# A nanobody series against bacterial ribosomal protein bL21

Target, large ribosomal subunit protein bL21: MYAVIKTGGKQYRVAEGQILRVEKIEGAAEGSNVEFAEVLLVGKEGETTVGTPVVAGAKVTAEVVKQGRGRKIEIIKFRRRKHSRKHQGHRQHFTEIKISSISA

Starting nanobody (VHH): EVQVVESGGGLVQPGGSLRLSCAASGFTSGQGLGKIGWYRQAPGNQHERVAIIDSGGSRDYPDSVKGRFTISRDNAKNTGYLQMNSLKSEDTAVYYCAAHGVGKYRLTYWGQGTQVTVSS

Here is the predicted structure of the unmutated complex.
């Protein structure tokens, strides 16, 4: 069984036991659980249930493995019409999760 | 960061009583404590919910503990309590508190567990 969930404006195909990184989930502490109610699709034994826009009653539960930051990305900003170079460190934040269950 | 800490476990004789406490802290603006639940797990078994209380004080219990266990909460302290009376050997387990957050995400925060042992 697999599902497609939407979180943080992105879609993820997930299966039970899978570990993946998603857009940061604010407030998610290591070891906490998160429930995703935006389930767009559920696939089981050659059958597919497609949401309109979500599959009613479907949910995906995951355990939060860690909160993390990706590699640093430099961003150069220009202020007004004058060249004023400002280097900013920027890292993409993620939440790593382990899929605990898919319920449809 | 939200933290959940259980206390009050221990060894008790059959027919005895224990009171567990669950202290939740570390909520930020835009977060809050919703439901508080107590769960237990004996070796080789799945988690069993034994009590849940919502923010309005509505309570629910499975038949296995109904009439013996009472959940309560102190919203000012973000603390839940489980009064366990008439304890039986089958109540022996690690008891976990779950704090169900309110907010954008449906998050559940777990404590570390407290051991309850009911033995002669």
């Amino acid at each position: 069984m697999y599902a497609v969930i939407k979180t943080g404006g992105k879609q993820y195909r997930v299966a039970e036991g899978q570990i993946l990184r998603v857009e940061k989930i604010e407030g998610a502490a290591e070891g906490s659980n998160v429930e995703f109610a935006e389930v767009l699709l559920v696939g089981k034994e050659g059958e597919t249930t497609v949401g309109t826009p979500v599959v009613a009653g479907a949910k995906v539960t995951a355990e939060v493995v860690k909160q993390g930051r990706g590699r640093k990305i430099e961003i150069i900003k220009f202020r007004r019409r004058k060249h004023s170079r400002k280097h900013q460190g920027h890292r993409q934040h993620f939440t790593e999760i382990k899929i605990s269950s898919i319920s449809a | 960061e939200v933290q959940v800490v259980e206390s009050g476990g221990g060894l008790v004789q059959p027919g005895g009583s224990l009171r567990l406490s669950c202290a939740a802290s570390g909520f930020t603006s835009g977060q809050g404590l919703g439901k508080i639940g107590w769960y237990r797990q004996a070796p080789g078994n799945q988690h069993e919910r034994v009590a849940i209380i919502d923010s309005g004080g509505s309570r629910d219990y499975p038949d296995s503990v109904k009439g013996r266990f009472t959940i309560s909460r102190d919203n000012a302290k973000n603390t839940g309590y489980l009064q366990m009376n008439s304890l039986k050997s089958e109540d022996t387990a690690v008891y976990y508190c779950a704090a169900h957050g309110v907010g954008k995400y449906r998050l559940t925060y777990w404590g570390q567990g407290t051991q309850v042992t009911v033995s002669s």

The site comprised a target loop, K24 to A29, and the strand that follows it, G31 to E35. It offered small and aliphatic side chains, accessible backbone and two glutamates. Numbering runs sequentially along each chain, without an antibody scheme. All structures and binding outcomes here were predicted by computation, and none came from an assay.

The starting nanobody, the first lead, engaged this site through CDR3. Its Y105 lay against target I25 and E26, and its L107 against target G27, A28 and V34. Binder R106 and T108 made main-chain hydrogen bonds with target E35 and N33, respectively, and R106 also formed a salt bridge with that glutamate. Binder Y109 covered target G27, A29 and S32 while hydrogen-bonding to the glycine's backbone. All changes below were to the nanobody.

## The CDR3 contact face

The R106S+L107S+Y109S candidate was dropped, with far worse predicted binding than the start. It had no reliable placement on the target. Serine is probably too short to replace either the salt bridge or the nonpolar surface of leucine and tyrosine, though the three losses could not be separated.

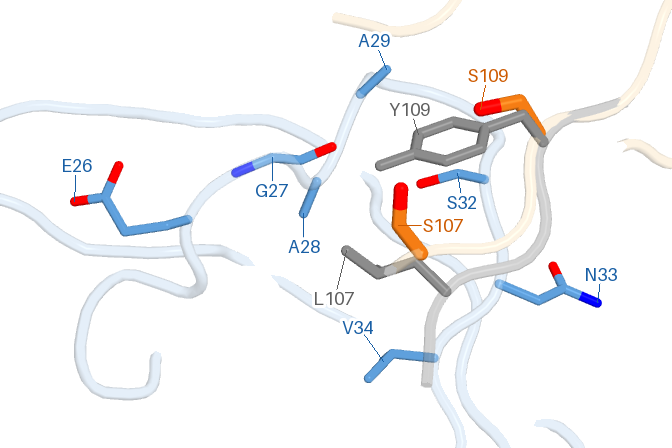
L107S and Y109S overlaid on the lead's pose near target G27, A28 and V34, with old side chains gray, new ones orange and target residues blue. These views use one predicted model apiece and draw its polar contacts as dashes; a bond that most other predictions lack is treated as absent in the text.

Y105R+L107D+Y109A was computed to be strongly unfavorable, and no convincing complex emerged. Aspartate would bring a charge to the nonpolar patch at target A28 and V34, while both rings that had rested on the target loop were gone.

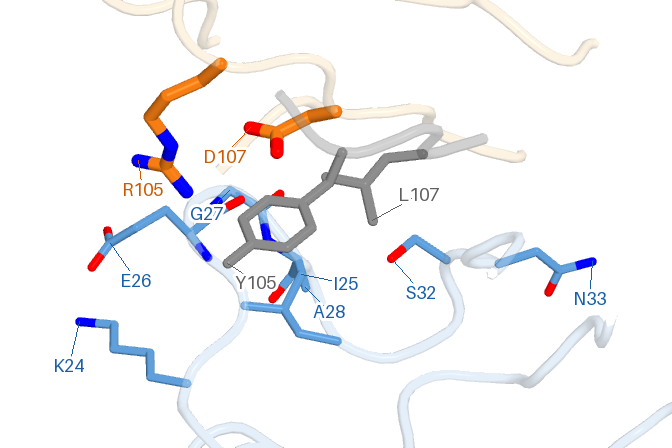
L107D and Y105R overlaid on the lead's pose near target I25, E26 and A28.

Y105M+R106Q+T108N, placed in the current lead, sharply weakened predicted binding and left the pose undefined. Glutamine can hydrogen-bond but cannot pair charges with target E35, and methionine lacks the flat face that tyrosine presented to target I25. Either loss may have contributed.

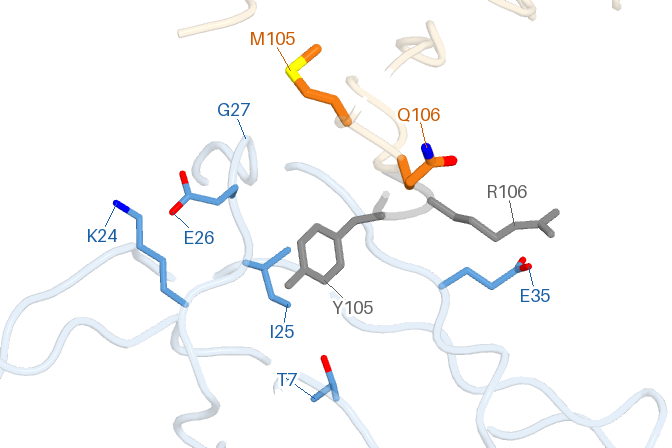
Y105M and R106Q overlaid on the lead's pose near target I25, E26 and E35.

The Q31I+Y105I+R106D candidate was discarded, being predicted to bind far worse. Its placement was uncertain. Binder Q31 had only grazed target G27, so the likelier causes were the missing ring at 105 and an acid placed opposite target E35.

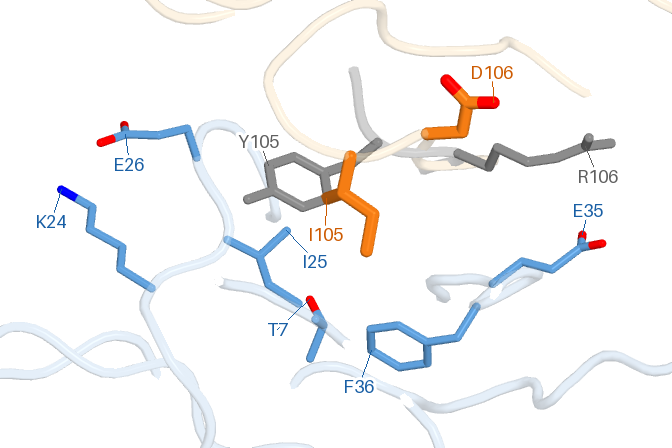
Y105I and R106D with target I25, E26 and E35.

## Individual side chains along the target loop and strand

Y105R alone was modelled as strongly unfavorable. This single change was enough to leave the nanobody without a credible pose. Arginine might seem a natural partner for target E26, but the tyrosine had also leaned on target I25, and its broad aromatic surface apparently mattered more than a possible charge pair.

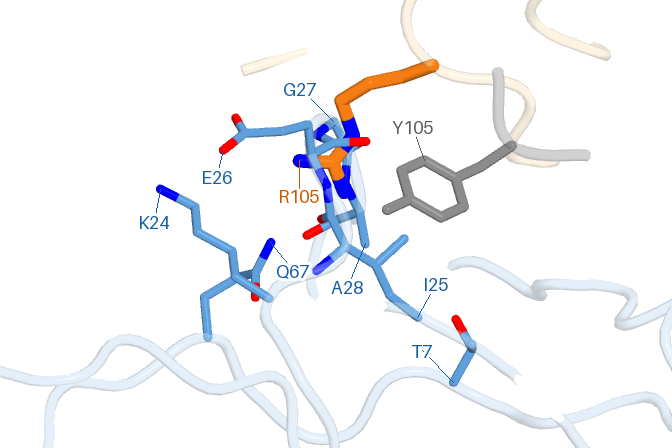
Y105R overlaid on the lead's pose near target K24, I25 and E26.

L107I left predicted binding about where it was, and the current lead stayed. Isoleucine touched target G27, A28 and V34 just as leucine had. The two are equal in size and similarly hydrophobic, and the patch seemed indifferent to where the side chain branched.

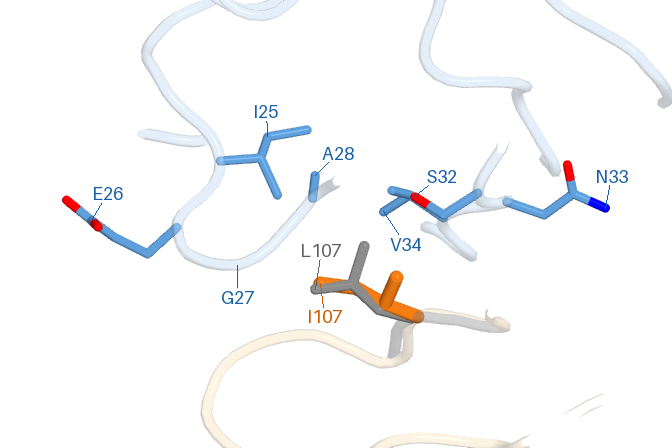
L107I with target G27, A28 and V34.

The Y105H+R106K+Y109D candidate was dropped for far worse computed binding. No dependable pose remained. Lysine preserved the positive charge, so suspicion fell on the tyrosine replacements: a smaller, more polar ring at 105 and a short acid at 109.

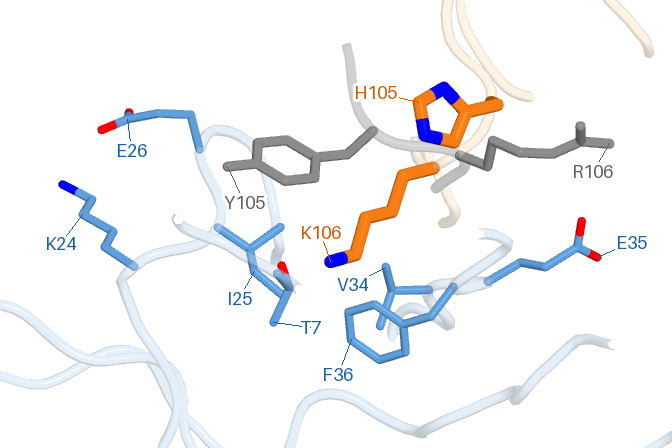
Y105H and R106K overlaid on the lead's pose near target I25, E26 and E35.

R106K by itself was favorable for predicted binding and became the current lead. Lysine kept the close contact and salt bridge with target E35, although the main-chain hydrogen bond from 106 was lost and the new amine sat near the like charge of target K59. Those contacts did not explain the gain. The result did suggest that lysine was not what had hurt the previous candidate.

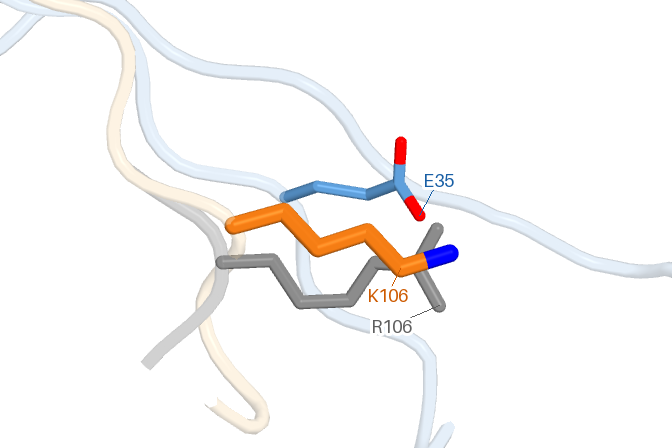
R106K with target E35.

## CDR1 alongside CDR3

T28L+K104R+L107I shifted modelled binding favorably, and all three changes were carried forward. In CDR1, T28 had made no lasting contact, whereas leucine reached target E26, plausibly resting on its aliphatic stem. Binder I107 kept the leucine's partners, and R104 lost the lysine's glancing contact with target E35 and E38.

Nearby, binder K106 regained the main-chain bond to target E35, while binder Y105 gave up contacts it had made in the preceding lead with target T7, V34 and E35. Since L107I had been neutral alone, L28 was an attractive explanation, but no candidate isolated it.

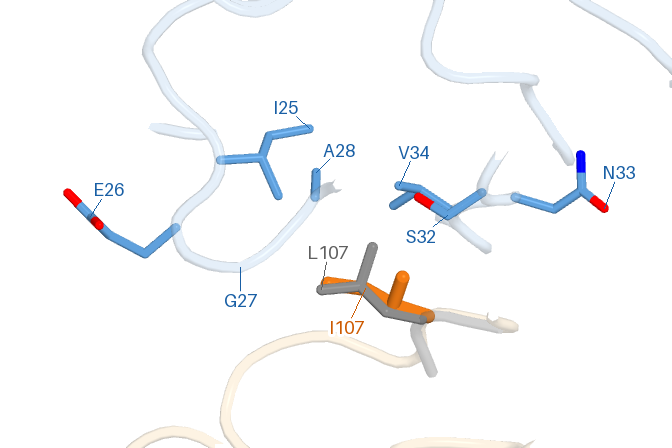
L107I with target G27, A28, N33 and V34.

The Y105R+I107A+Y109D candidate was set aside, with much poorer predicted binding and no trustworthy pose. It included the arginine that had been damaging alone, and it removed most of the side-chain surface that had covered target G27 to A29.

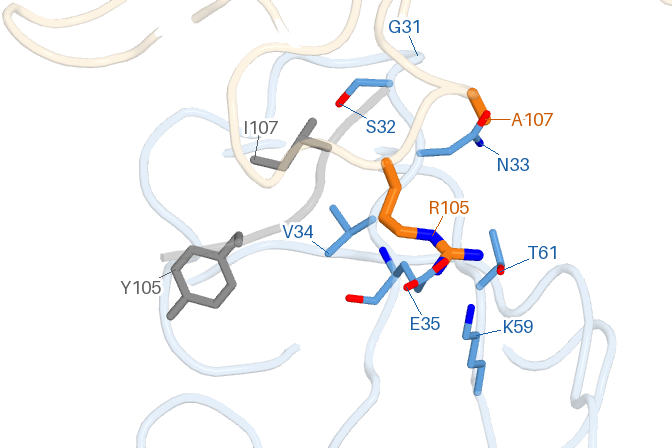
I107A and Y105R overlaid on the lead's pose near target N33, V34 and E35.

G34S+G101V+R104K was computed to be favorable and became the current lead, with position 104 back to its starting lysine. None of these binder positions held a steady contact before or after, so the contacts gave no explanation. Replacing two glycines may have restricted the loops to a useful shape, but that remained conjecture.

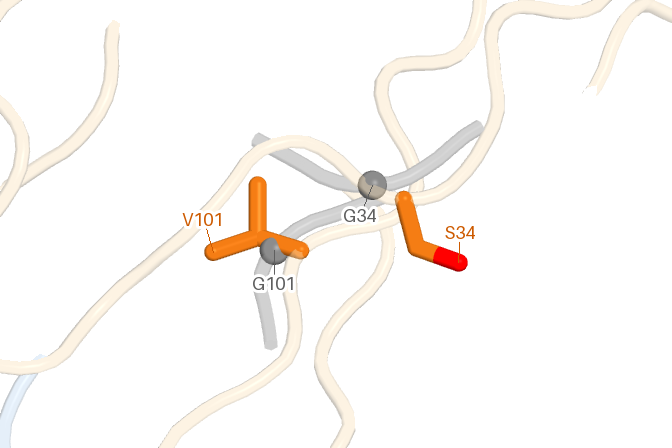
G34S and G101V, with no target residue close enough to be drawn.

L28T+Q31Y+K104R, placed in the current lead, shifted predicted binding unfavorably and was not kept. Threonine only brushed target G27 where leucine had rested on target E26, and the new Y31 scarcely reached that glutamate. Binder Y105 gained a hydrogen bond to target T7 and contacts with target V34 and F36, while binder I107 lost target A28. The added contacts apparently did not make up for the lost ones.

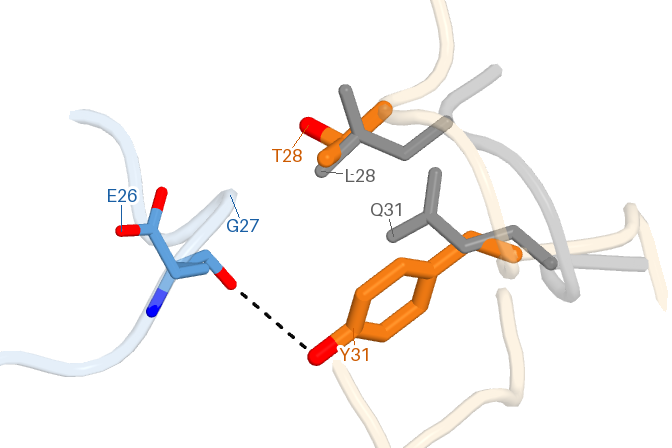
L28T and Q31Y with target E26 and G27.

The K106N+I107S+Y109T candidate was dropped, being expected to bind far worse. It could not be placed with confidence. Small neutral polar residues would give up the salt bridge to target E35 and much of the cover over target A28 and A29, much as the three serines had.

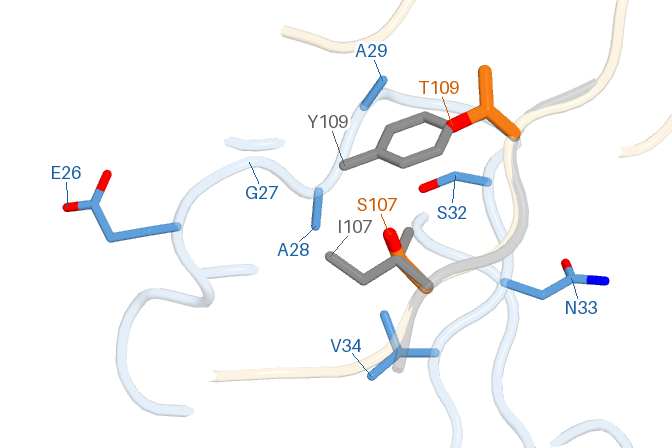
I107S and Y109T overlaid on the lead's pose near target G27, A28 and A29.

## The rim near target E26

L28T+K35R+V102S was strongly unfavorable in the prediction. Binder position 28 lost its hold on target E26, while binder positions 35 and 102 had no stable contact in either form. One lost contact hardly accounted for so large a fall, and the other changes may have disturbed the shape of the loops.

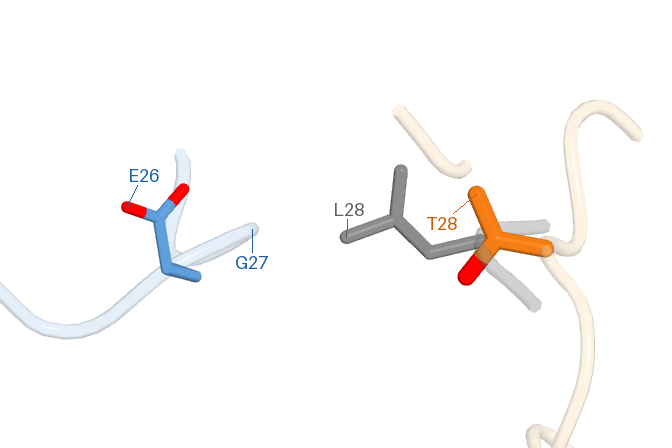
L28T with target E26 and G27.

L28S+S58T+V101F moved computed binding far below that of the current lead. Serine also failed to engage target E26, and binder positions 58 and 101 had no steady target partner before or after. A bulky phenylalanine could have crowded CDR3. Every candidate that gave up L28 fared worse, although each carried other changes too.

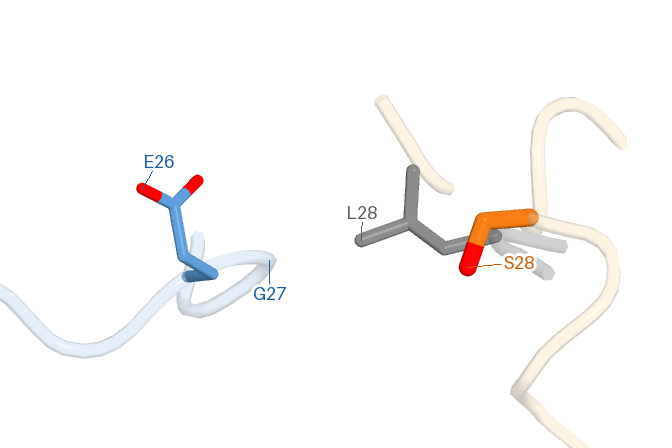
L28S with target E26 and G27.

## CDR3 against the target strand

The Y105N+K106H+Y109L candidate was rejected for far weaker predicted binding, with no well-defined pose. Histidine, mostly uncharged at neutral pH, would be a poor salt-bridge partner for target E35. Leucine at 109 lacked a hydroxyl to offer the target backbone, and asparagine at 105 had little nonpolar surface for target I25.

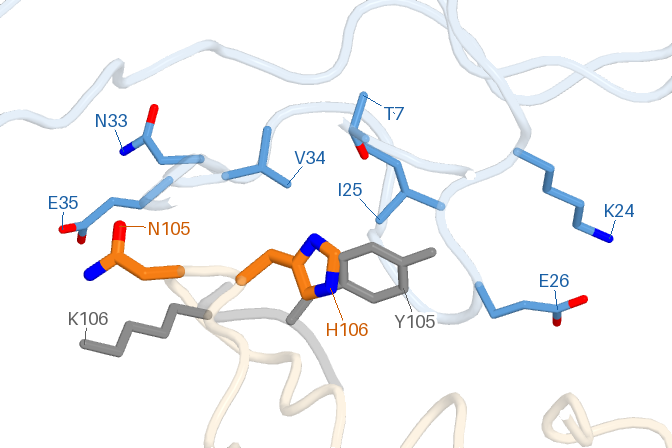
K106H and Y105N with target I25, V34 and E35.

Y105F+I107M+T108N was modelled as strongly unfavorable, although the complex held together. Binder F105 kept target I25 and added V34, M107 kept target A28 and added N33 and V34, and N108 retained the main-chain bond to target N33 while also leaning against it. These contacts did not explain the loss. The missing hydroxyl, the flexibility of methionine or the removal of two strand-favoring, β-branched residues might have been responsible.

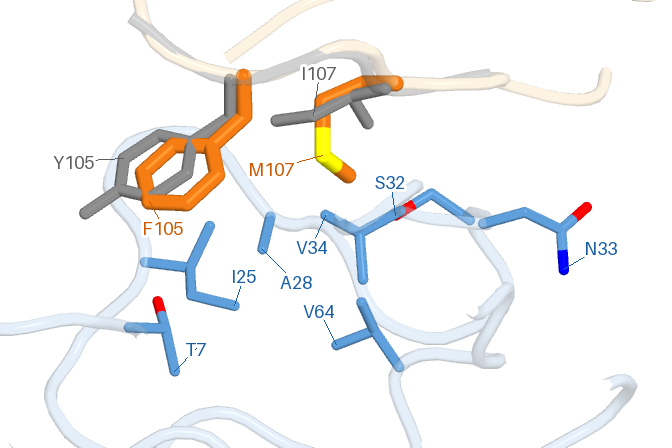
I107M and Y105F with target I25, A28, N33 and V34.

## The whole interface

The best design came from the G34S+G101V+R104K candidate and differed from the start by T28L+G34S+G101V+R106K+L107I. It was predicted to bind far better than the start, with a confidently modelled interface.

Final nanobody: EVQVVESGGGLVQPGGSLRLSCAASGFLSGQGLSKIGWYRQAPGNQHERVAIIDSGGSRDYPDSVKGRFTISRDNAKNTGYLQMNSLKSEDTAVYYCAAHVVGKYKITYWGQGTQVTVSS

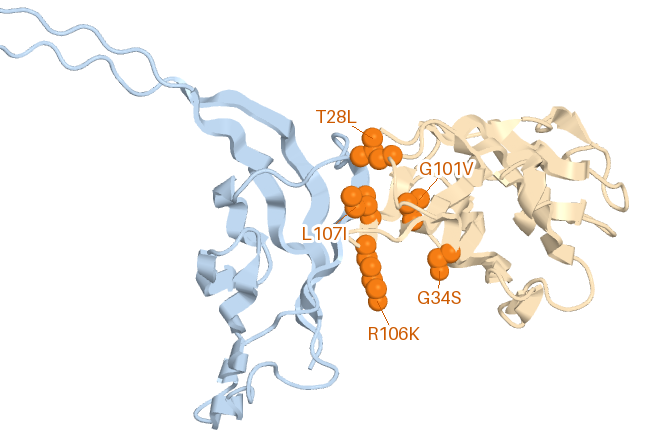
The final complex, with the target pale blue, the binder pale orange and side chains that differ from the start as orange spheres.

The predictions favored an interface carried by binder residues 105 to 109. They preferred tyrosine at 105 against target I25, a positive charge at 106 for target E35, with lysine ahead of arginine, and leucine or isoleucine at 107 over target A28. Every lead kept threonine at 108, backbone-bonded to target N33, and tyrosine at 109 across target G27, A29 and S32, though neither was varied alone. At the rim, where binder E1 also met target A29, the favored design had leucine at 28 against target E26, with binder S34 and V101 as possible indirect support.

The predictions argued against arginine at 105, and against combinations that stripped out the tyrosines, removed or reversed the charge at 106, or put small or polar residues at 107 or 28. Even mild substitutions that added contacts could be costly when made together in this CDR3 segment.